Designing a minibinder against NapD

The target is NapD, a bacterial chaperone for periplasmic nitrate reductase. The binding site lies across its beta sheet and neighbouring loops, where nonpolar side chains sit among polar and acidic ones.

Target sequence: MKQQTEMEYHVTSLVVHAAPGTLEAVTTAIQALEGAEVHASSPEGKLVVTLEGESQGEILDNVEAINRLPGILSSSLIYHQVDSEPVSQTKEIKSEETP

Starting binder sequence: SRRERLLRLYIRMFMRFLRRIGREIGLAEEVRRRLREIRREPSLEAQLRGLVSLFREVAPDADEIGRMFARFAEHTERRFVSQ

Backbone model:
């Protein structure tokens, strides 16, 4: 069994809304998560965040971790992108496993 | 490489968002044409630089999230091009 499909990279962009008094703590907590990056913030407490991972489950775990942070009012998914290019080793076979 | 694959994902995300802004502000065809020119650039760094420039052109007419994405693109350029 080859591991071509296990070399997936997922990037999800979120807009996270945090209470203004919690913005510094929330930013620090998000940056401590593996694969998370804060790219921009607003005075109203909005943050643009990306989550990177090798599976959808890792992304969802980080979304849940963010949603549990004290001060989080909401989070909105903007885009989810996956790069699952198969390794060109042989012709691929997708007879029964993957859709 | 890993860095290159990530940069491609960010570039695709920015192109999708710019198309959305273009439709929202009535410049869909012009943005689409600019994106085709940007894709001709020989390096991913040049493509990202072009995307940042296009964000700056459309951001004044965009809403708050569009303006935040322009900042997002600038931050990404600093991470991948300047470092």
């Amino acid at each position: 069994m080859k591991q071509q499909t296990e070399m997936e990279y997922h990037v999800t962009s979120l807009v996270v809304h945090a209470a203004p008094g919690t913005l510094e703590a929330v930013t620090t907590a998000i940056q401590a998560l593996e694969g998370a990056e804060v790219h921009a913030s607003s005075p109203e407490g909005k943050l643009v965040v990306t989550l990177e991972g090798e599976s959808q489950g890792e992304i969802l775990d980080n979304v849940e971790a963010i949603n549990r942070l004290p001060g989080i009012l909401s989070s909105s998914l903007i885009y989810h992108q996956v790069d699952s290019e198969p390794v060109s080793q042989t012709k691929e076979i997708k007879s029964e496993e993957t859709p | 490489s890993r860095r290159e694959r990530l940069l491609r994902l960010y570039i695709r995300m920015f192109m999708r968002f710019l198309r959305r802004i273009g439709r929202e502000i009535g410049l869909a065809e012009e943005v689409r044409r600019r994106l085709r020119e940007i894709r001709r650039e020989p390096s991913l760094e040049a493509q990202l630089r072009g995307l940042v420039s296009l964000f700056r052109e459309v951001a004044p007419d965009a809403d708050e999230i569009g303006r935040m994405f322009a900042r997002f693109a600038e931050h990404t350029e600093r991470r991948f091009v300047s470092q």

The 83-residue binder meets the sheet with helices 1 and 4. All structures and outcomes here are computed rather than measured, so real binding may differ. Each trial edits the working design, meaning the best binder so far, and is compared with it. Residues belong to the binder unless marked as the target's.

1. Q: Does the Y10R variant still hold onto the target as well as before? A: No, it is predicted to hold less well. In helix 1, Y10 rests on target V11 and T50 and hydrogen-bonds to target T50 and E52. Arginine instead forms salt bridges with target E37 and E52, while L6 and M13 lose packing. Charge pairing apparently cannot replace the ring's fit against the sheet.

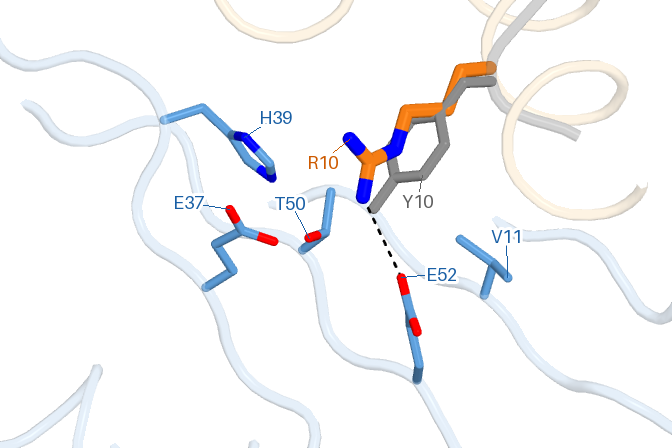
Y10R near target V11, T50 and E52, with the old side chain gray, the new one orange and target residues blue. These views use one predicted model apiece and draw its polar contacts as dashes; some don't hold up in repeat predictions, and the text doesn't count them.

2. Q: Should I worry about L9Q with H75D? A: Yes, binding is predicted to worsen greatly. L9 in helix 1 nestles among target Y9, V11, Q81 and D83. Glutamine keeps only Q81 of these, though it hydrogen-bonds to target Y79. In helix 4, aspartate loses histidine's hydrogen bond to target H39 and its packing against target E37. Lost nonpolar contact and a negative charge in an acidic area could both contribute.

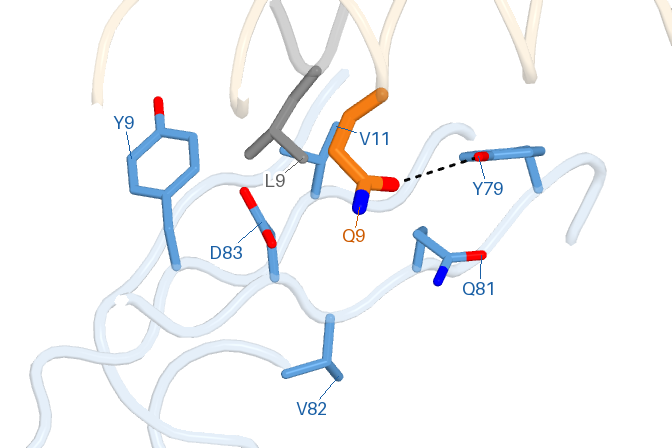
L9Q with target Y9, V11, Y79, Q81 and D83.

3. Q: Quick check on L9A with M13Y: gain, loss, or wash? A: A large predicted loss. L9 and M13 share target V11 from successive turns of helix 1, and M13 also reaches target S13 and Y79. The variant cannot be placed reliably, so its contacts are unknown. Alanine may leave a gap, or tyrosine may crowd the sheet.

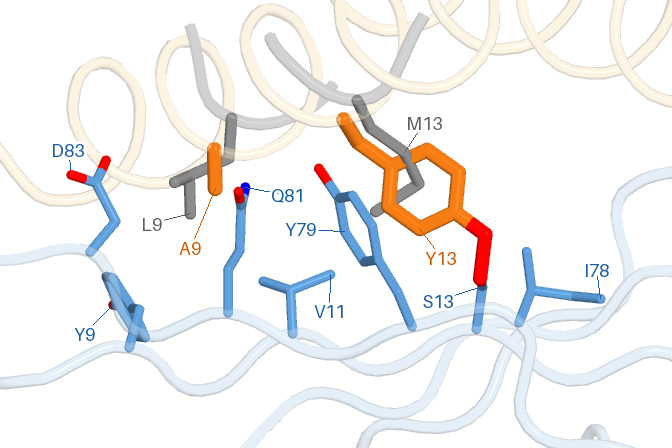
L9A and M13Y with target Y9, V11, S13 and Y79.

4. Q: How would H75R with T76M change the binder's engagement with the target? A: It strengthens the modelled engagement, and both edits enter the working design. Arginine keeps a hydrogen bond to target H39 and turns simple contact with target E37 into a salt bridge. Beside it in helix 4, methionine lies against target H39, which threonine only grazed. Complementary charge and longer reach may both help, although Y10 loses its hydrogen bond to target T50.

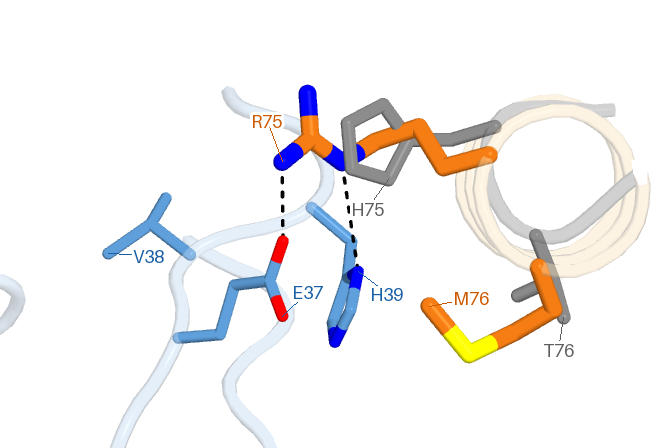
H75R and T76M with target E37, V38 and H39.

5. Q: How would you describe the impact of R5Q with M13N on binding? A: Negative, according to the prediction. In helix 1, glutamine gives up the salt bridge from R5 to target D83, while gaining hydrogen bonds to target M7 and D83. Asparagine hydrogen-bonds to target S13 but loses methionine's packing against target V11 and Q81. The new polar contacts seem not to repay these losses, though neither edit can be blamed alone.

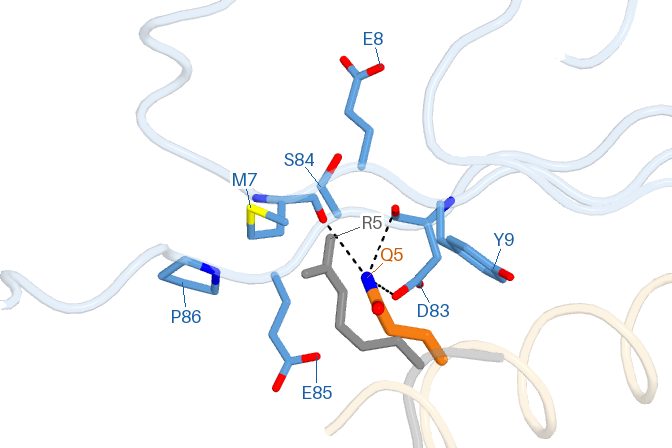
R5Q with target M7, Y9, D83 and E85.

6. Q: Should R5T with E64K be avoided? A: Yes, predicted binding drops sharply. R5 pairs with target D83, and E64 in helix 4 pairs with target K46 and hydrogen-bonds to target S42. No dependable bound arrangement emerges for the variant. Removing favorable charges from both helices is a plausible cause, even though E64 also sits near the like-charged target E44.

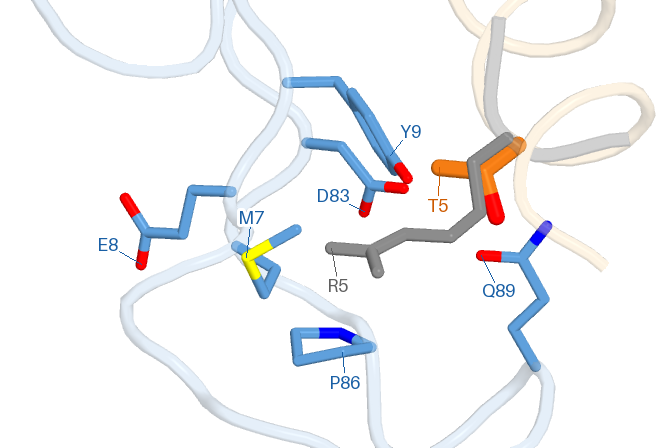
R5T laid onto the earlier design's pose, with target M7, Y9 and D83.

7. Q: Does the F72L variant hold on as well as before? A: Yes, and it is predicted to hold even better, so F72L joins the working design. Leucine in helix 4 touches the same target residues as phenylalanine: H39, V48 and T50. Nearby F69 gains contact with target S13, while some contacts elsewhere disappear. The smaller side chain may let the helix settle better, but the contacts alone do not establish why.

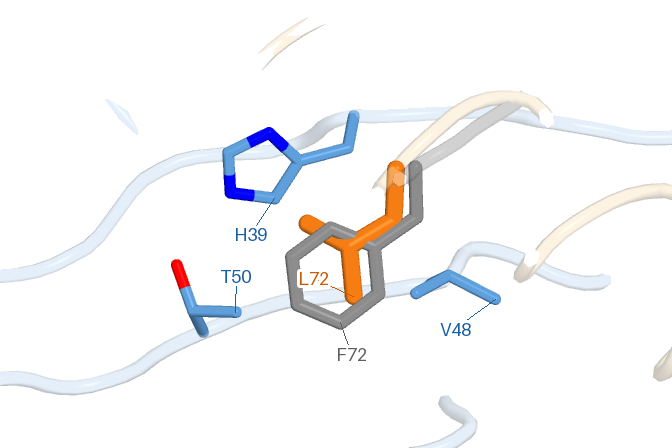
F72L with target H39, V48 and T50.

8. Q: Is M76T anything to worry about? A: Yes, binding is predicted to worsen. By now M76 only brushes target H39, and the restored threonine makes no lasting target contact. Yet L72 also loses target V48, and R12 loses target Q81. This single reversal suggests that methionine helps indirectly, perhaps by supporting the position of helix 4.

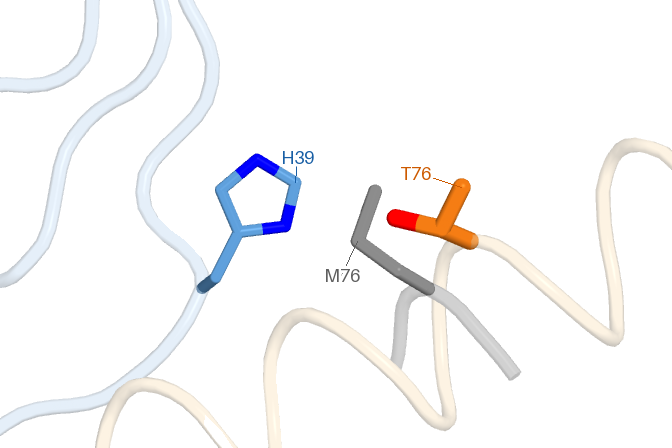
M76T with target H39.

9. Q: Is I65L with F69W a gain, a loss, or a wash? A: A large computed loss. In helix 4, I65 sits against target V15, and F69 against target S13, V48 and I78. Both replacements merely skim the sheet, and M13 and L72 lose contacts too. This patch appears to need particular shapes as well as nonpolar character.

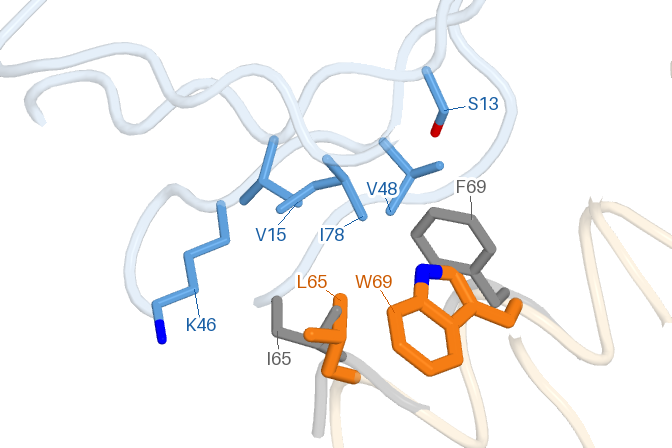
I65L and F69W with target S13, V15, V48 and I78.

10. Q: How would L6F with Y10M change engagement? A: It greatly weakens the modelled engagement. Position 6 in helix 1 shifts from target E52 to target Y9 and V11. Methionine touches target T50 but lacks tyrosine's packing against target V11 and hydrogen bond to target E52. New salt bridges elsewhere do not rescue the pair. Together with Y10R, this suggests that tyrosine matters, though L6F may share the blame.

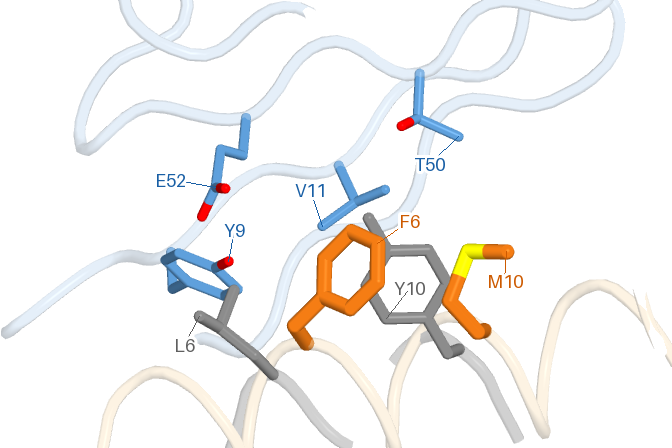
L6F and Y10M with target Y9, V11, T50 and E52.

11. Q: What impact does R16T with F17L have on binding? A: A negligible one is expected, and the working design stays unchanged. Threonine keeps arginine's contact with target Y79. Leucine scarcely reaches target I78, whereas phenylalanine covered target I78 and Y79. This end of helix 1 seems tolerant, though a new contact between F69 and target V15 may compensate.

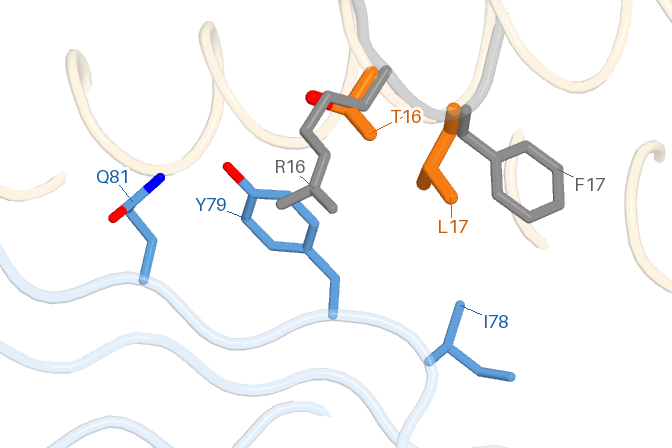
R16T and F17L with target I78, Y79 and Q81.

12. Q: Should F69I be avoided? A: Yes, predicted binding falls steeply. Phenylalanine spans target S13, V48 and I78, while isoleucine retains only V48 of these, and helix 1 loses contacts as well. The shorter, branched side chain probably cannot bridge the strands. Tryptophan also makes poor contact here in its paired trial, so bulk alone is unlikely to suffice.

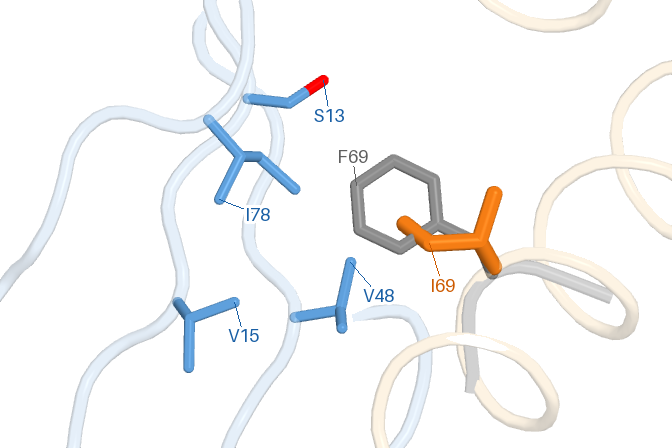
F69I with target S13, V15, V48 and I78.

13. Q: With R12Q and R71T, does the binder hold on as well as before? A: Yes, and better in the prediction, so both edits are carried forward. In helix 1, glutamine hydrogen-bonds to target Q81, which arginine simply leaned against. In helix 4, threonine keeps the contact with target A40. R5 and R8 gain salt bridges to target E85 and D83 respectively, and R16 gains a backbone hydrogen bond to target Y79. This richer polar network may explain the gain, but neither edit is tested alone.

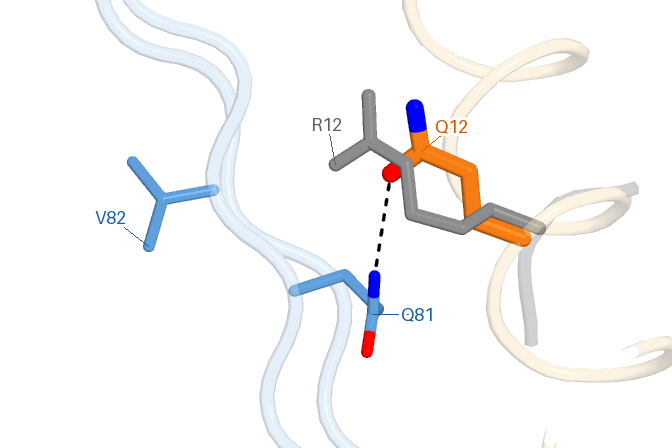
R12Q with target Q81 and V82.

14. Q: Should R5K worry me? A: No, it seems to leave predicted binding alone, and the working design keeps R5. Lysine retains the salt bridge to target D83 and packing against target Y9. It loses arginine's contacts with target E85 and hydrogen bonds to the target backbone. A long, positive side chain may be the main requirement here.

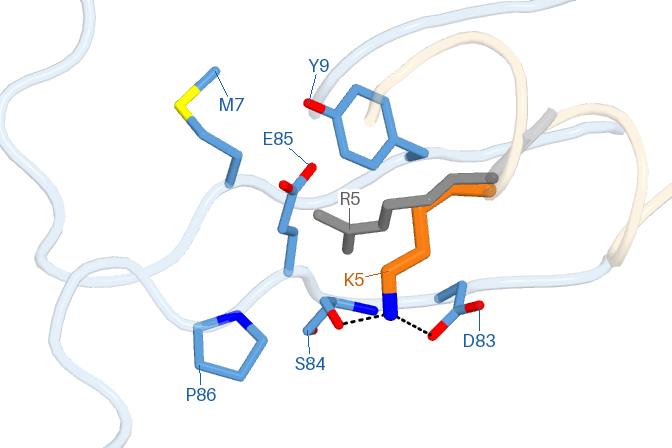
R5K with target M7, Y9, D83 and E85.

15. Q: Quick check on Q12S with R16W: gain, loss, or wash? A: A predicted wash, so neither is kept. Both positions lose their hydrogen bonds to target Q81. Serine hardly reaches target Y79, while tryptophan lies across target I78 and Y79. The broader nonpolar contact may offset the lost polar ones.

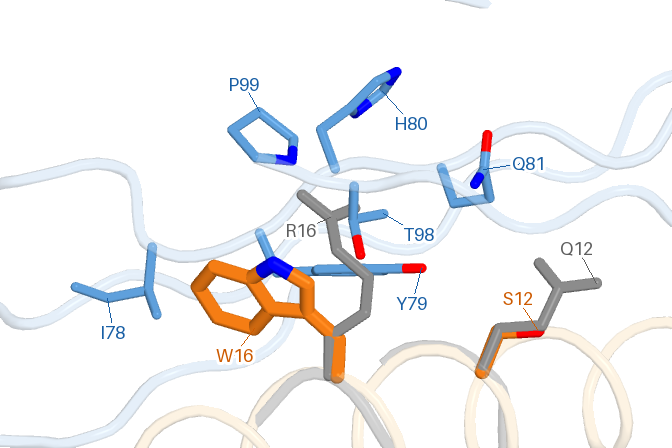
Q12S and R16W with target I78, Y79 and Q81.

16. Q: How would E29R with A70M change engagement? A: It leaves the modelled engagement about the same, and the pair is not adopted. Position 29 in helix 2 and position 70 in helix 4 make no persistent target contact before or after. L6 loses its contact with target E52, and E64 its hydrogen bond to target S42, at no evident cost.

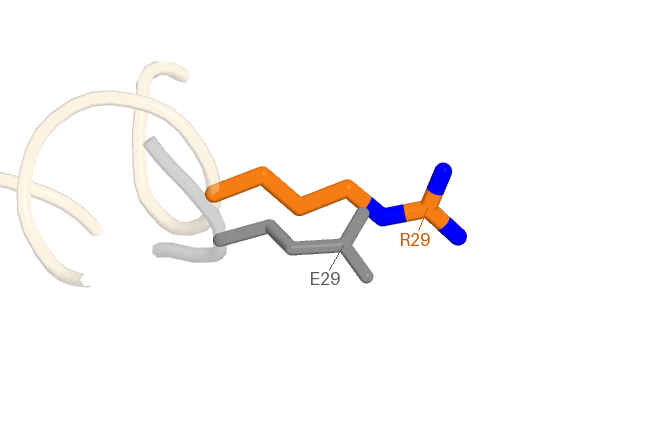
E29R, with no target residue close enough to be drawn.

17. Q: How would you describe the impact of L27M with L51I? A: Negligible, by prediction, so the working design stands. These positions in helices 2 and 3 do not engage the target with either the old or the new side chains. That probably explains why conservative nonpolar swaps change so little.

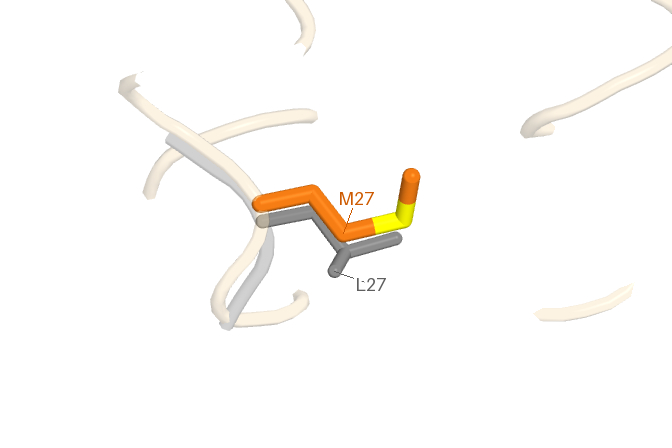
L27M, with no target residue near enough to show.

The best design overall is the one from trial 13, carrying R12Q, R71T, F72L, H75R and T76M. It is predicted to bind far better than the starting design, and its interface is modelled with confidence.

Final binder sequence: SRRERLLRLYIQMFMRFLRRIGREIGLAEEVRRRLREIRREPSLEAQLRGLVSLFREVAPDADEIGRMFATLAERMERRFVSQ

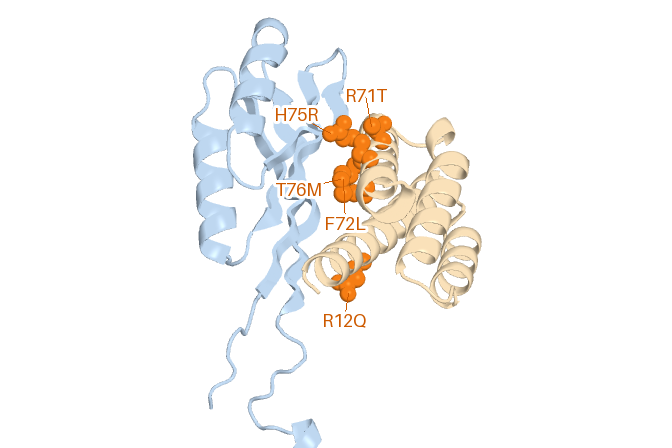
The whole final complex, with the target pale blue, the binder pale orange and side chains that differ from the start as orange spheres.

The predictions favor a binder that lays closely fitting, largely nonpolar side chains across NapD's sheet. Single edits support tyrosine at 10 against target V11 and E52, phenylalanine at 69 across target S13, V48 and I78, leucine at 72 over target H39, V48 and T50, and methionine at 76 in a likely supporting role. Paired edits suggest keeping L9, M13 and I65. M68 also makes broad contact but is untested.

Around this core, the predictions favor positive side chains facing acidic ones: arginine or lysine at 5 near target D83, and arginine at 75 near target E37. Glutamine at 12 and threonine at 71 are favored as a pair. Positions 16 and 17, and those tested away from the interface, appear more forgiving. The predictions argue against trading core packing for polar contacts, resizing F69, making position 75 acidic, or replacing the charges of R5 and E64 together.